# Changing a nanobody against an MqsR family toxin, step by step

The target was an MqsR family toxin from a type II toxin-antitoxin system of Pseudomonadota. The site was a mostly helical surface mixing hydrophobic and polar side chains. All structures and binding outcomes here are predictions, with no measured affinities behind them.

Target sequence: MVNEKWTPHTRLHVVKQLVLEGKVRTTGSALRYALAAGYREPVLQQMCDAILRLQPGDFYKSMTTLADHTIWQDVWHGHDGCMALYIKLTVIDDLLIVSYKEL

Starting nanobody: QVQLVETGGGLVQAGGSLRLSCAASGNIFNINVIGWYRQAPGKQRELVAAITSSGILYYADSVQGRFTISRDNAKNAVYLQMNSLTPEDTAVYFCNAKIIYRGSSNDRYDYWGQGTQVTVSS

Predicted structure:
């Protein structure tokens, strides 16, 4: 069972602050996808730059994880140049890039 | 190793302006984010403004429109122009630099200045 909502669980301003404070990690799958999409070192910084360019209107939806309904994940539709991006983020303490892939 | 030295703090009346300077030296070519934090008595240190190596700017909501961060690459310096100051801006202001060395798994190093006191009287 997954709950959904159409407002960000973590305000974009807070997300960007976490990125700038260096409080950001990525999953292995998000990292592998970024590499396959042509990112090269420093890969995490390029992913973070795409997050820093997000605008409020880029928000898609929020949903809980299947395993824990207290953990929300926010989905953003961003861009890196011409590449449209699906970016799934969660915040527990640090920002975690859960998914990062081409739309 | 990065050394950061802040200058420009002081006492100013509400509505006034100050310009803080942060001079960076040492192994500065790998700085990914540089910016300003502040800490008021009894409060946690908070990020005020930052600039990334790619030129993206950030401002806390409480200072947006009043503060401007800028960089002078020739002098290896970062500035915080603070306008329309209020007593709520009273704090020790710290320059901070972050270095990110790895693309896939980041080892980050934080470097901090000693801080400069800003006091805004009502």
């Amino acid at each position: 069972m997954v709950n959904e909502k159409w407002t960000p669980h973590t305000r974009l301003h807070v997300v960007k602050q976490l990125v700038l404070e260096g409080k950001v990690r990525t999953t292995g799958s998000a990292l592998r996808y970024a590499l396959a999409a042509g990112y090269r070192e420093p890969v995490l910084q390029q992913m973070c730059d795409a997050i820093l360019r997000l605008q409020p209107g880029d928000f898609y939806k929020s949903m809980t994880t299947l395993a824990d309904h207290t953990i929300w994940q926010d989905v953003w539709h961003g861009h890196d140049g011409c590449m449209a991006l699906y970016i799934k983020l969660t915040v527990i303490d640090d920002l975690l890039i859960v998914s990062y892939k081409e739309l | 190793q990065v050394q950061l030295v802040e200058t420009g703090g002081g006492l100013v009346q509400a509505g006034g302006s100050l310009r803080l300077s942060c001079a960076a030296s040492g192994n500065i070519f790998n700085i990914n984010v540089i910016g300003w934090y502040r800490q008021a008595p009894g409060k946690q240190r908070e990020l005020v403004a930052a600039i990334t190596s790619s030129g993206i700017l950030y401002y806390a909501d409480s200072v947006q429109g009043r503060f401007t961060i800028s960089r002078d690459n020739a002098k290896n310096a970062v500035y915080l122009q603070m306008n329309s100051l209020t007593p709520e801006d009273t704090a020790v202001y710290f320059c901070n630099a972050k270095i990110i060395y790895r693309g896939s798994s980041n080892d980050r190093y934080d470097y901090w200045g000693q801080g400069t006191q800003v006091t805004v009287s009502s």

Numbering runs sequentially along each chain, without an antibody scheme. The starting binder reached the target's Gln45 with CDR1, its His13, Leu20, Gln45, Asp49 and Leu52 with CDR2, and its Glu21, Gly22 and Val24 with CDR3. Framework residues also met the target's Leu20 and Glu21. Each step modified the current lead, meaning the best design so far, and was judged against it.

## Step 1: Thr52 to Phe, Tyr59 to Asn, Lys98 to Tyr

With Thr52 to Phe, Tyr59 to Asn and Lys98 to Tyr, predicted binding went down sharply, and no reliable pose emerged. In CDR2, Thr52 had only grazed the target's Leu20 and Leu52, while Tyr59 had no steady contact. Lys98 in CDR3 had rested against the target's Glu21. Crowding or the loss of a positive charge beside that acid could have hurt.

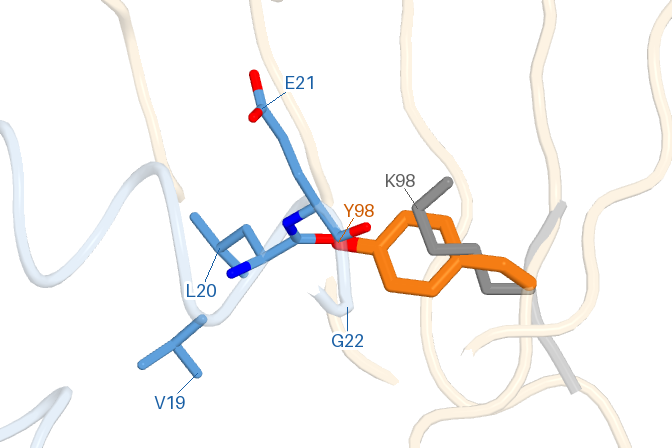
Lys98 to Tyr, laid onto the earlier pose near the target's Leu20 and Glu21, with the old side chain gray, the new one orange and target residues blue. These views use one predicted model apiece and draw its polar contacts as dashes; the discussion ignores those that don't recur across predictions.

## Step 2: Tyr58 to Lys, Ser104 to Arg

Tyr58 to Lys with Ser104 to Arg was evaluated for binding, and the computed call was strongly unfavorable. Tyr58 in CDR2 had hydrogen-bonded to the target's His13 and lain against it and Leu20, whereas Ser104 in CDR3 had no lasting contact. The variant could not be placed confidently. Losing the ring was the likelier cause, though it was not tested alone.

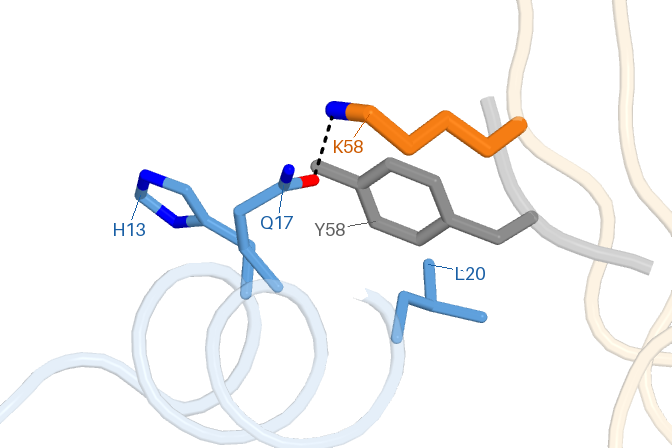
Tyr58 to Lys beside the target's His13, Gln17 and Leu20.

## Step 3: Thr52 to Leu, Tyr58 to Phe, Tyr59 to Arg

The variant with Thr52 to Leu, Tyr58 to Phe and Tyr59 to Arg performed far worse than the current lead in the prediction, and its pose was uncertain. Phenylalanine kept the ring but lacked a hydroxyl to bond with the target's His13. The added bulk at binder position 52 or charge at 59 could also have mattered.

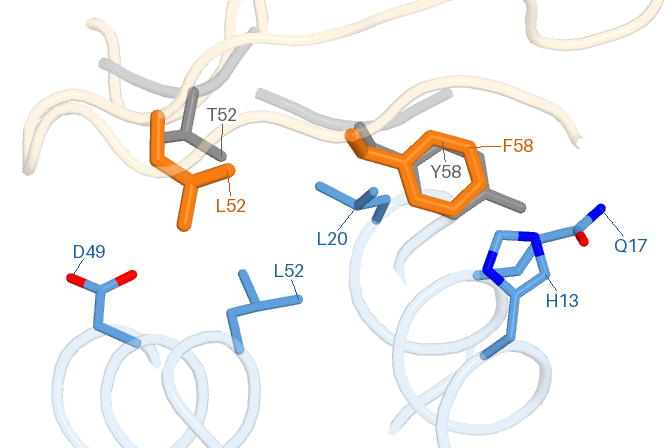
Tyr58 to Phe and Thr52 to Leu with the target's His13, Gln17, Leu20, Asp49 and Leu52.

## Step 4: Ile56 to Lys, Tyr58 to Lys

Making Ile56 to Lys and Tyr58 to Lys drove expected binding far down, leaving no trustworthy pose. Ile56 in CDR2 had leaned on the target's Asp49 and Leu52. Both changes put charges where binder side chains had covered target leucines, probably a poor trade.

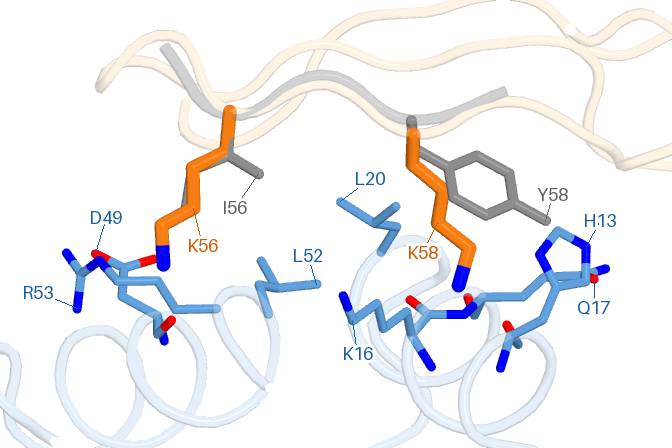
Tyr58 to Lys and Ile56 to Lys, laid onto the earlier pose near the target's His13, Leu20, Asp49 and Leu52.

## Step 5: Tyr58 to Pro, Tyr59 to Arg

For Tyr58 to Pro with Tyr59 to Arg, the predicted effect on binding was unfavorable. No dependable pose was found. Proline could hardly reproduce the tyrosine's contacts with the target's His13 and Leu20, and may have distorted the binder's backbone.

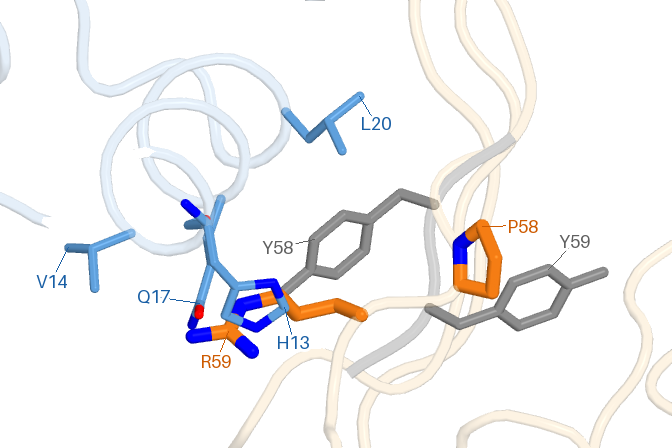
Tyr58 to Pro and Tyr59 to Arg, laid onto the earlier pose near the target's His13, Val14, Gln17 and Leu20.

## Step 6: Ile56 to Arg, Tyr58 to Arg, Tyr59 to Trp

Against the target, Ile56 to Arg, Tyr58 to Arg and Tyr59 to Trp were together predicted to do far worse than the current lead. The binder's placement was again unresolved. Like lysine, arginine presumably made a poor cover for the target's Leu20 and Leu52, although the tryptophan may have contributed.

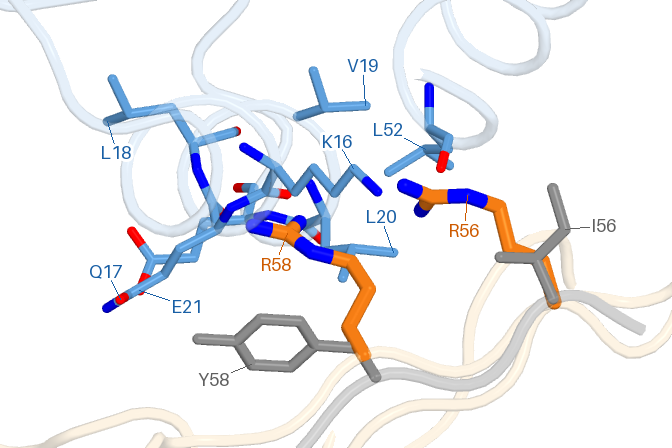
Ile56 to Arg and Tyr58 to Arg, laid onto the earlier pose near the target's Lys16, Leu20, Glu21 and Leu52.

## Step 7: Thr52 to Tyr

With Thr52 to Tyr alone, computed binding fell steeply and no convincing pose remained. The threonine's light touch on the target's Leu20 and Leu52 apparently did not mean there was room for a rigid ring. That may also explain step 1.

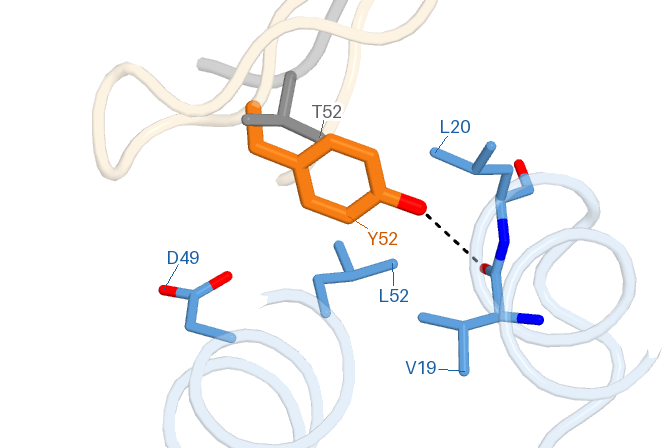
Thr52 to Tyr among the target's Val19, Leu20, Asp49 and Leu52.

## Step 8: Thr52 to Met

Thr52 to Met was assessed next, and the predicted effect on binding was neutral. Methionine settled against the target's Leu20, Gln45 and Leu52, probably because it could bend where a ring could not. The fuller contact brought no clear advantage, so threonine stayed.

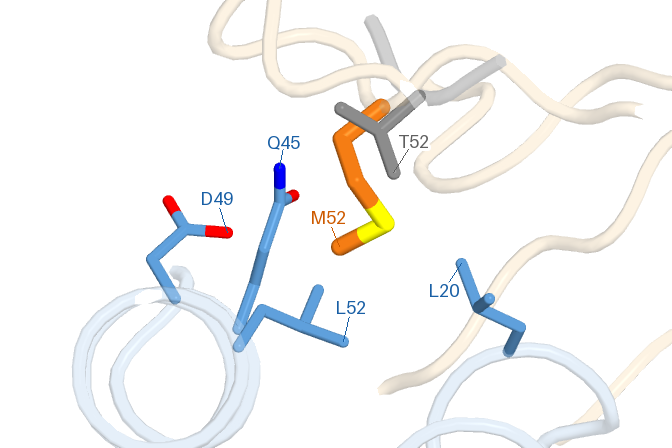
Thr52 to Met with the target's Leu20, Gln45, Asp49 and Leu52.

## Step 9: Ser53 to Asp, Ile56 to Gly

The Ser53 to Asp, Ile56 to Gly variant fared far worse than the current lead in modelled binding, with no credible pose. Ser53 in CDR2 had hydrogen-bonded to the target's Gln45. Aspartate may have been repelled by the target's Asp49, while glycine left no side chain to cover its Leu52.

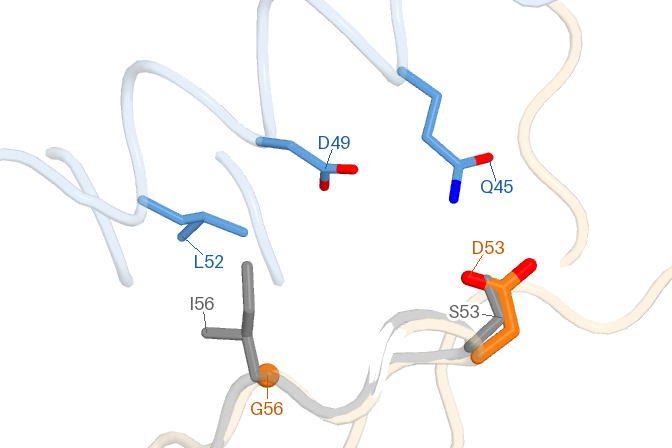
Ile56 to Gly and Ser53 to Asp, laid onto the earlier pose near the target's Gln45, Asp49 and Leu52.

## Step 10: Ser53 to Tyr, Tyr58 to Trp, Lys98 to Ser

With Ser53 to Tyr, Tyr58 to Trp and Lys98 to Ser, predicted binding stayed put, though the pose shifted. Tyr53 lay against the target's Pro42 and Gln45 instead of hydrogen-bonding. Trp58 met the target's Leu20 but not His13, and Ser98 only brushed its Glu21 and Gly22.

The binder's Ile100 reached the target's Leu44 and its Arg102 formed a salt bridge with the target's Glu41, but its Asn32 lost a hydrogen bond to the target's Gln45. Gains and losses seemed to cancel, and the starting design remained the lead.

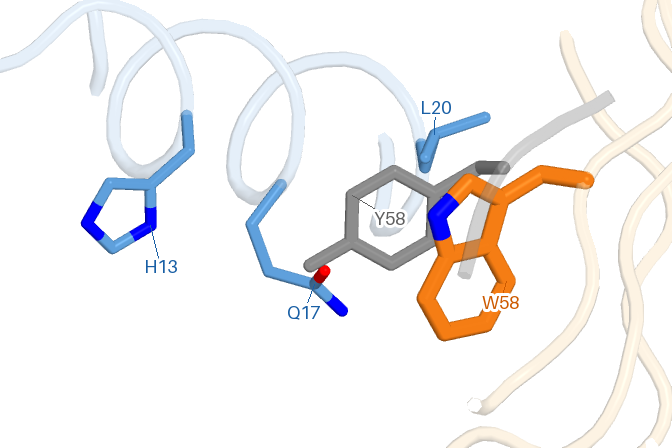
Tyr58 to Trp beside the target's His13, Gln17 and Leu20.

## Step 11: Arg108 to Pro

Arg108 to Pro was evaluated, and the computed call on binding was favorable. This CDR3 arginine had hydrogen-bonded to the backbone of the target's Gly22 and Val24, yet the proline made no steady contact.

The gains came elsewhere: the binder's Val33, Ile100 and Tyr101 now met the target's Leu20, Gly22 and Leu44, respectively, although binder Asn32 stopped packing against the target's Gln45. Removing the arginine or stiffening the loop may have let CDR3 seat differently. This became the current lead.

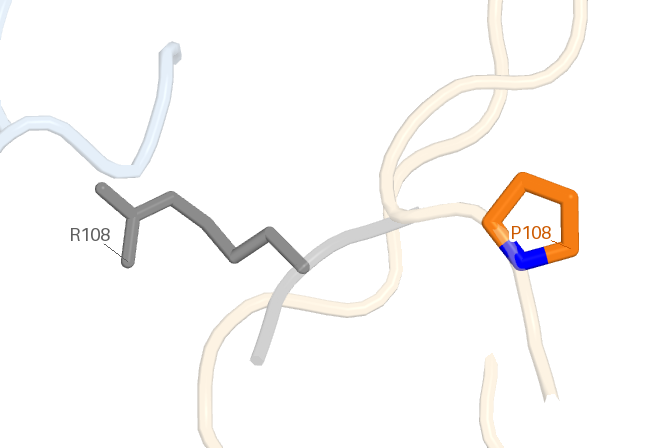
Arg108 to Pro, with the old binder laid onto the new pose and no target residue close enough to draw.

## Step 12: Ser104 to Gly

The Ser104 to Gly variant performed on par with the current lead in predicted binding and was not kept. Neither residue engaged the target steadily. A hydrogen bond that the lead's Tyr58 made to the target's Gln17 disappeared, at no evident cost.

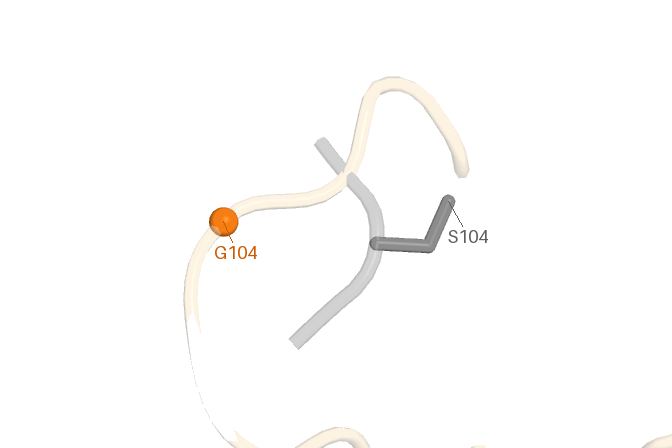
Ser104 to Gly, with the old binder laid onto the new pose and no target residue within drawing range.

## Step 13: Tyr58 to Trp, Ser104 to Gly

Combining Tyr58 to Trp with Ser104 to Gly sent predicted binding far up, and both were carried forward. Tyr58 had been resting on the target's Gln17 and Leu20. Tryptophan covered those plus His13, trading the hydrogen bond to Gln17 for bonds to the histidine's side chain and backbone.

The binder's Tyr59 backbone also bonded to the target's His13, and framework Asp61 formed a salt bridge with the target's Arg11. Binder Leu47 moved from the target's Leu20 to Glu21, while binder Ser53 and Ser54 lost hydrogen bonds to the target's Gln45 and Asp49.

Since the glycine alone had been neutral, the broad indole ring with its NH donor probably drove the gain. Step 10 suggests that this benefit depended on the surrounding residues.

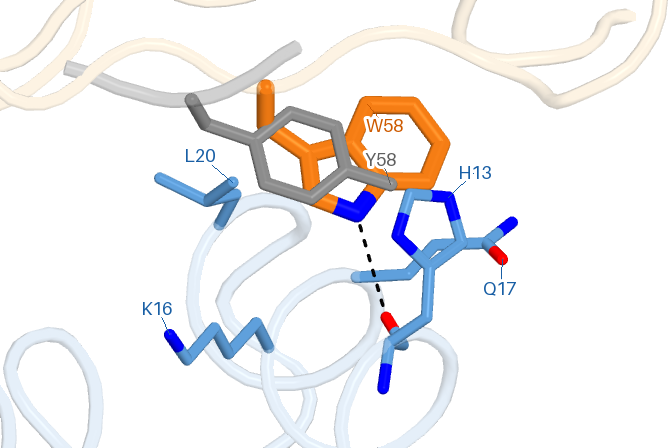
Tyr58 to Trp with the target's His13, Lys16, Gln17 and Leu20.

## Step 14: Ile56 to Leu

For Ile56 to Leu, the predicted effect on binding was neutral. Both isomers sat against the target's Leu52, suggesting that hydrophobic cover mattered more than branching. Isoleucine stayed.

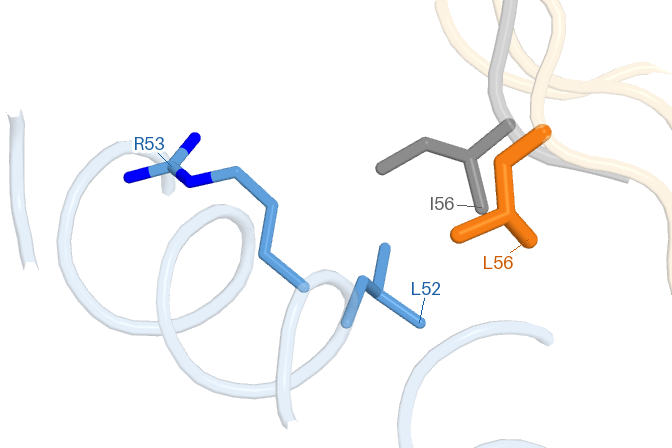
Ile56 to Leu beside the target's Leu52 and Arg53.

## Step 15: Asn32 to Gln, Trp58 to Thr

The variant with Asn32 to Gln and Trp58 to Thr was predicted to bind far worse than the current lead and had no reliable pose. Asn32 in CDR1 had touched and hydrogen-bonded to the target's Gln45. Lengthening it may have hurt, but threonine's inability to span the target's His13, Gln17 and Leu20 was the more obvious suspect.

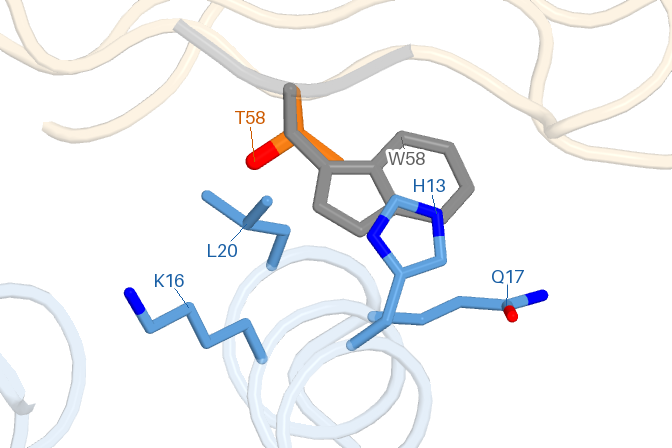
Trp58 to Thr, laid onto the earlier pose near the target's His13, Lys16, Gln17 and Leu20.

## Step 16: Asn32 to Tyr, Thr52 to Val, Ile100 to Ala

With Asn32 to Tyr, Thr52 to Val and Ile100 to Ala, expected binding went up, giving a new lead. Tyr32 reached beyond the asparagine, lying along the target's Gln45 and Asp49 and hydrogen-bonding to the former's backbone and the latter's side chain. Val52, similar in size to threonine but nonpolar, firmed up the contact with the target's Leu52.

Ile100 had touched the target's Cys48, whereas Ala100 met its Pro42. The binder's Tyr101 gained contacts with the target's Val19 and Gln45, including a backbone-to-backbone hydrogen bond with the glutamine. Alanine may have made room for this, but none of these changes was tested alone.

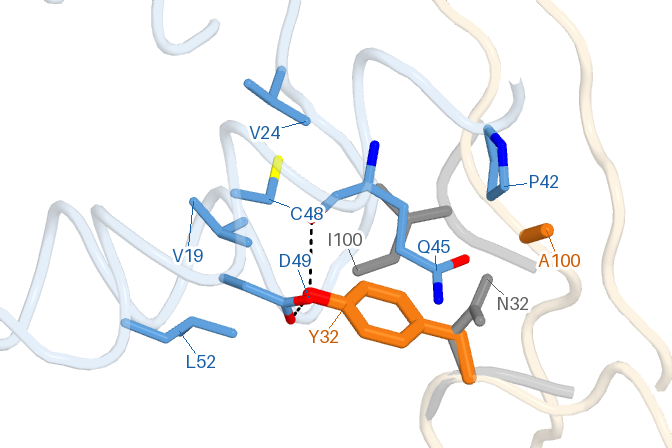
Asn32 to Tyr and Ile100 to Ala with the target's Val19, Pro42, Gln45, Cys48 and Asp49.

## Step 17: Tyr59 to Phe

Tyr59 to Phe drew a neutral call for predicted binding and was not adopted. The binder's hydrogen bond to the target's His13 came from the backbone here, so it survived the loss of the hydroxyl.

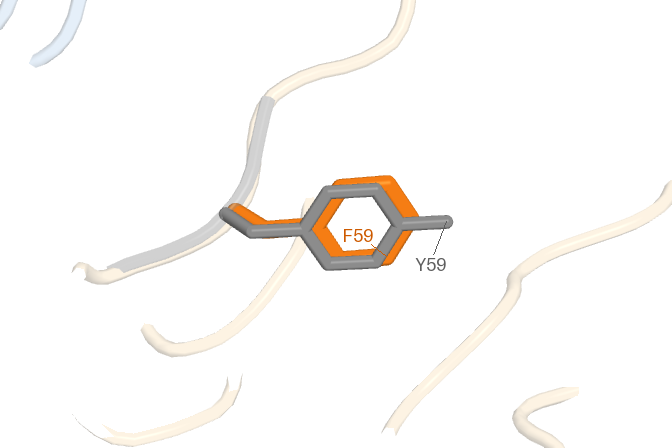
Tyr59 to Phe, with no target residue near enough to draw.

## Step 18: Tyr32 to Gly, Gly103 to Thr

The Tyr32 to Gly, Gly103 to Thr variant did worse than the current lead in computed binding. Gly32 lost the ring's hold on the target's Gln45 and Asp49. In CDR3, Thr103 hydrogen-bonded to the target's Glu41, where glycine had merely skimmed its Leu44. However, binder Tyr101 lost its backbone pairing with the target's Gln45, and binder Arg102 came off the target's Glu41. The new bonds apparently could not offset those losses.

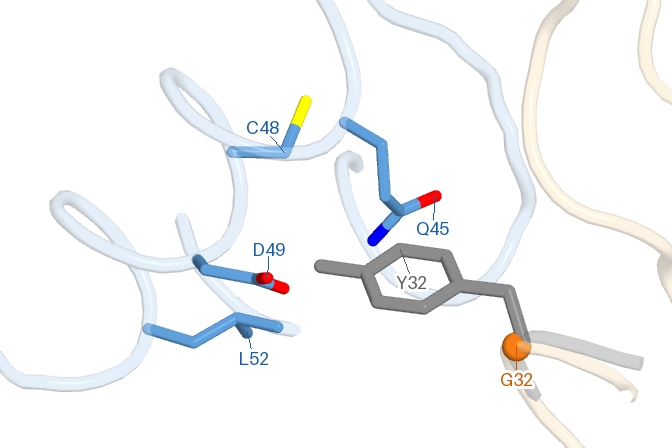
Tyr32 to Gly near the target's Gln45, Cys48, Asp49 and Leu52.

## The best design

The best design came from step 16, carrying Asn32 to Tyr, Thr52 to Val, Tyr58 to Trp, Ile100 to Ala, Ser104 to Gly and Arg108 to Pro. It was predicted to bind far better than the start, with a confidently modelled interface.

Final sequence: QVQLVETGGGLVQAGGSLRLSCAASGNIFNIYVIGWYRQAPGKQRELVAAIVSSGILWYADSVQGRFTISRDNAKNAVYLQMNSLTPEDTAVYFCNAKIAYRGGSNDPYDYWGQGTQVTVSS

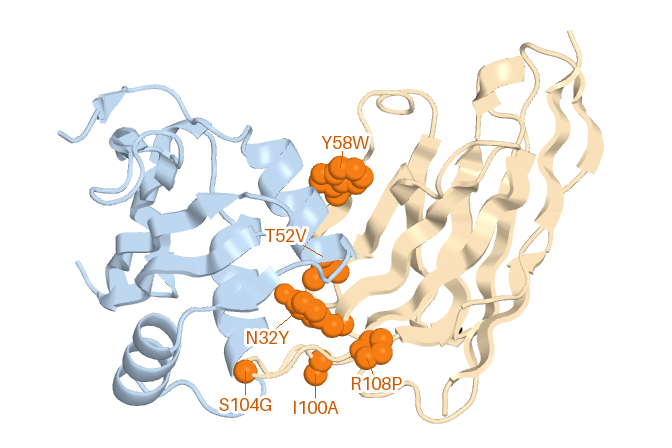
The whole final complex, with the target pale blue, the binder pale orange and side chains that differ from the start as orange spheres.

## What this target wants from a binder

The predictions favored a broad, hydrogen-bonding ring at binder position 58, with tryptophan spanning the target's His13, Gln17 and Leu20. The best design also used Tyr32 against the target's Gln45 and Asp49, and Tyr101, next to a small Ala100, against its Val19, Gly22, Val24, Leu44, Gln45 and Cys48.

Aliphatic side chains suited the target's leucines: binder Val33 and Ala50 on Leu20, and Val52 plus isoleucine or leucine at 56 on Leu52. Binder Asp61, Lys98 and Arg102 lay by the target's oppositely charged Arg11, Glu21 and Glu41. Proline was favored over arginine at binder position 108, despite making no steady contact.

The predictions argued against aromatic rings at binder position 52, positive charges at 56 or 58, small residues at 58, and glycine at 32 or 56. Apart from tyrosine at 52, those warnings rest on combined changes and are less certain.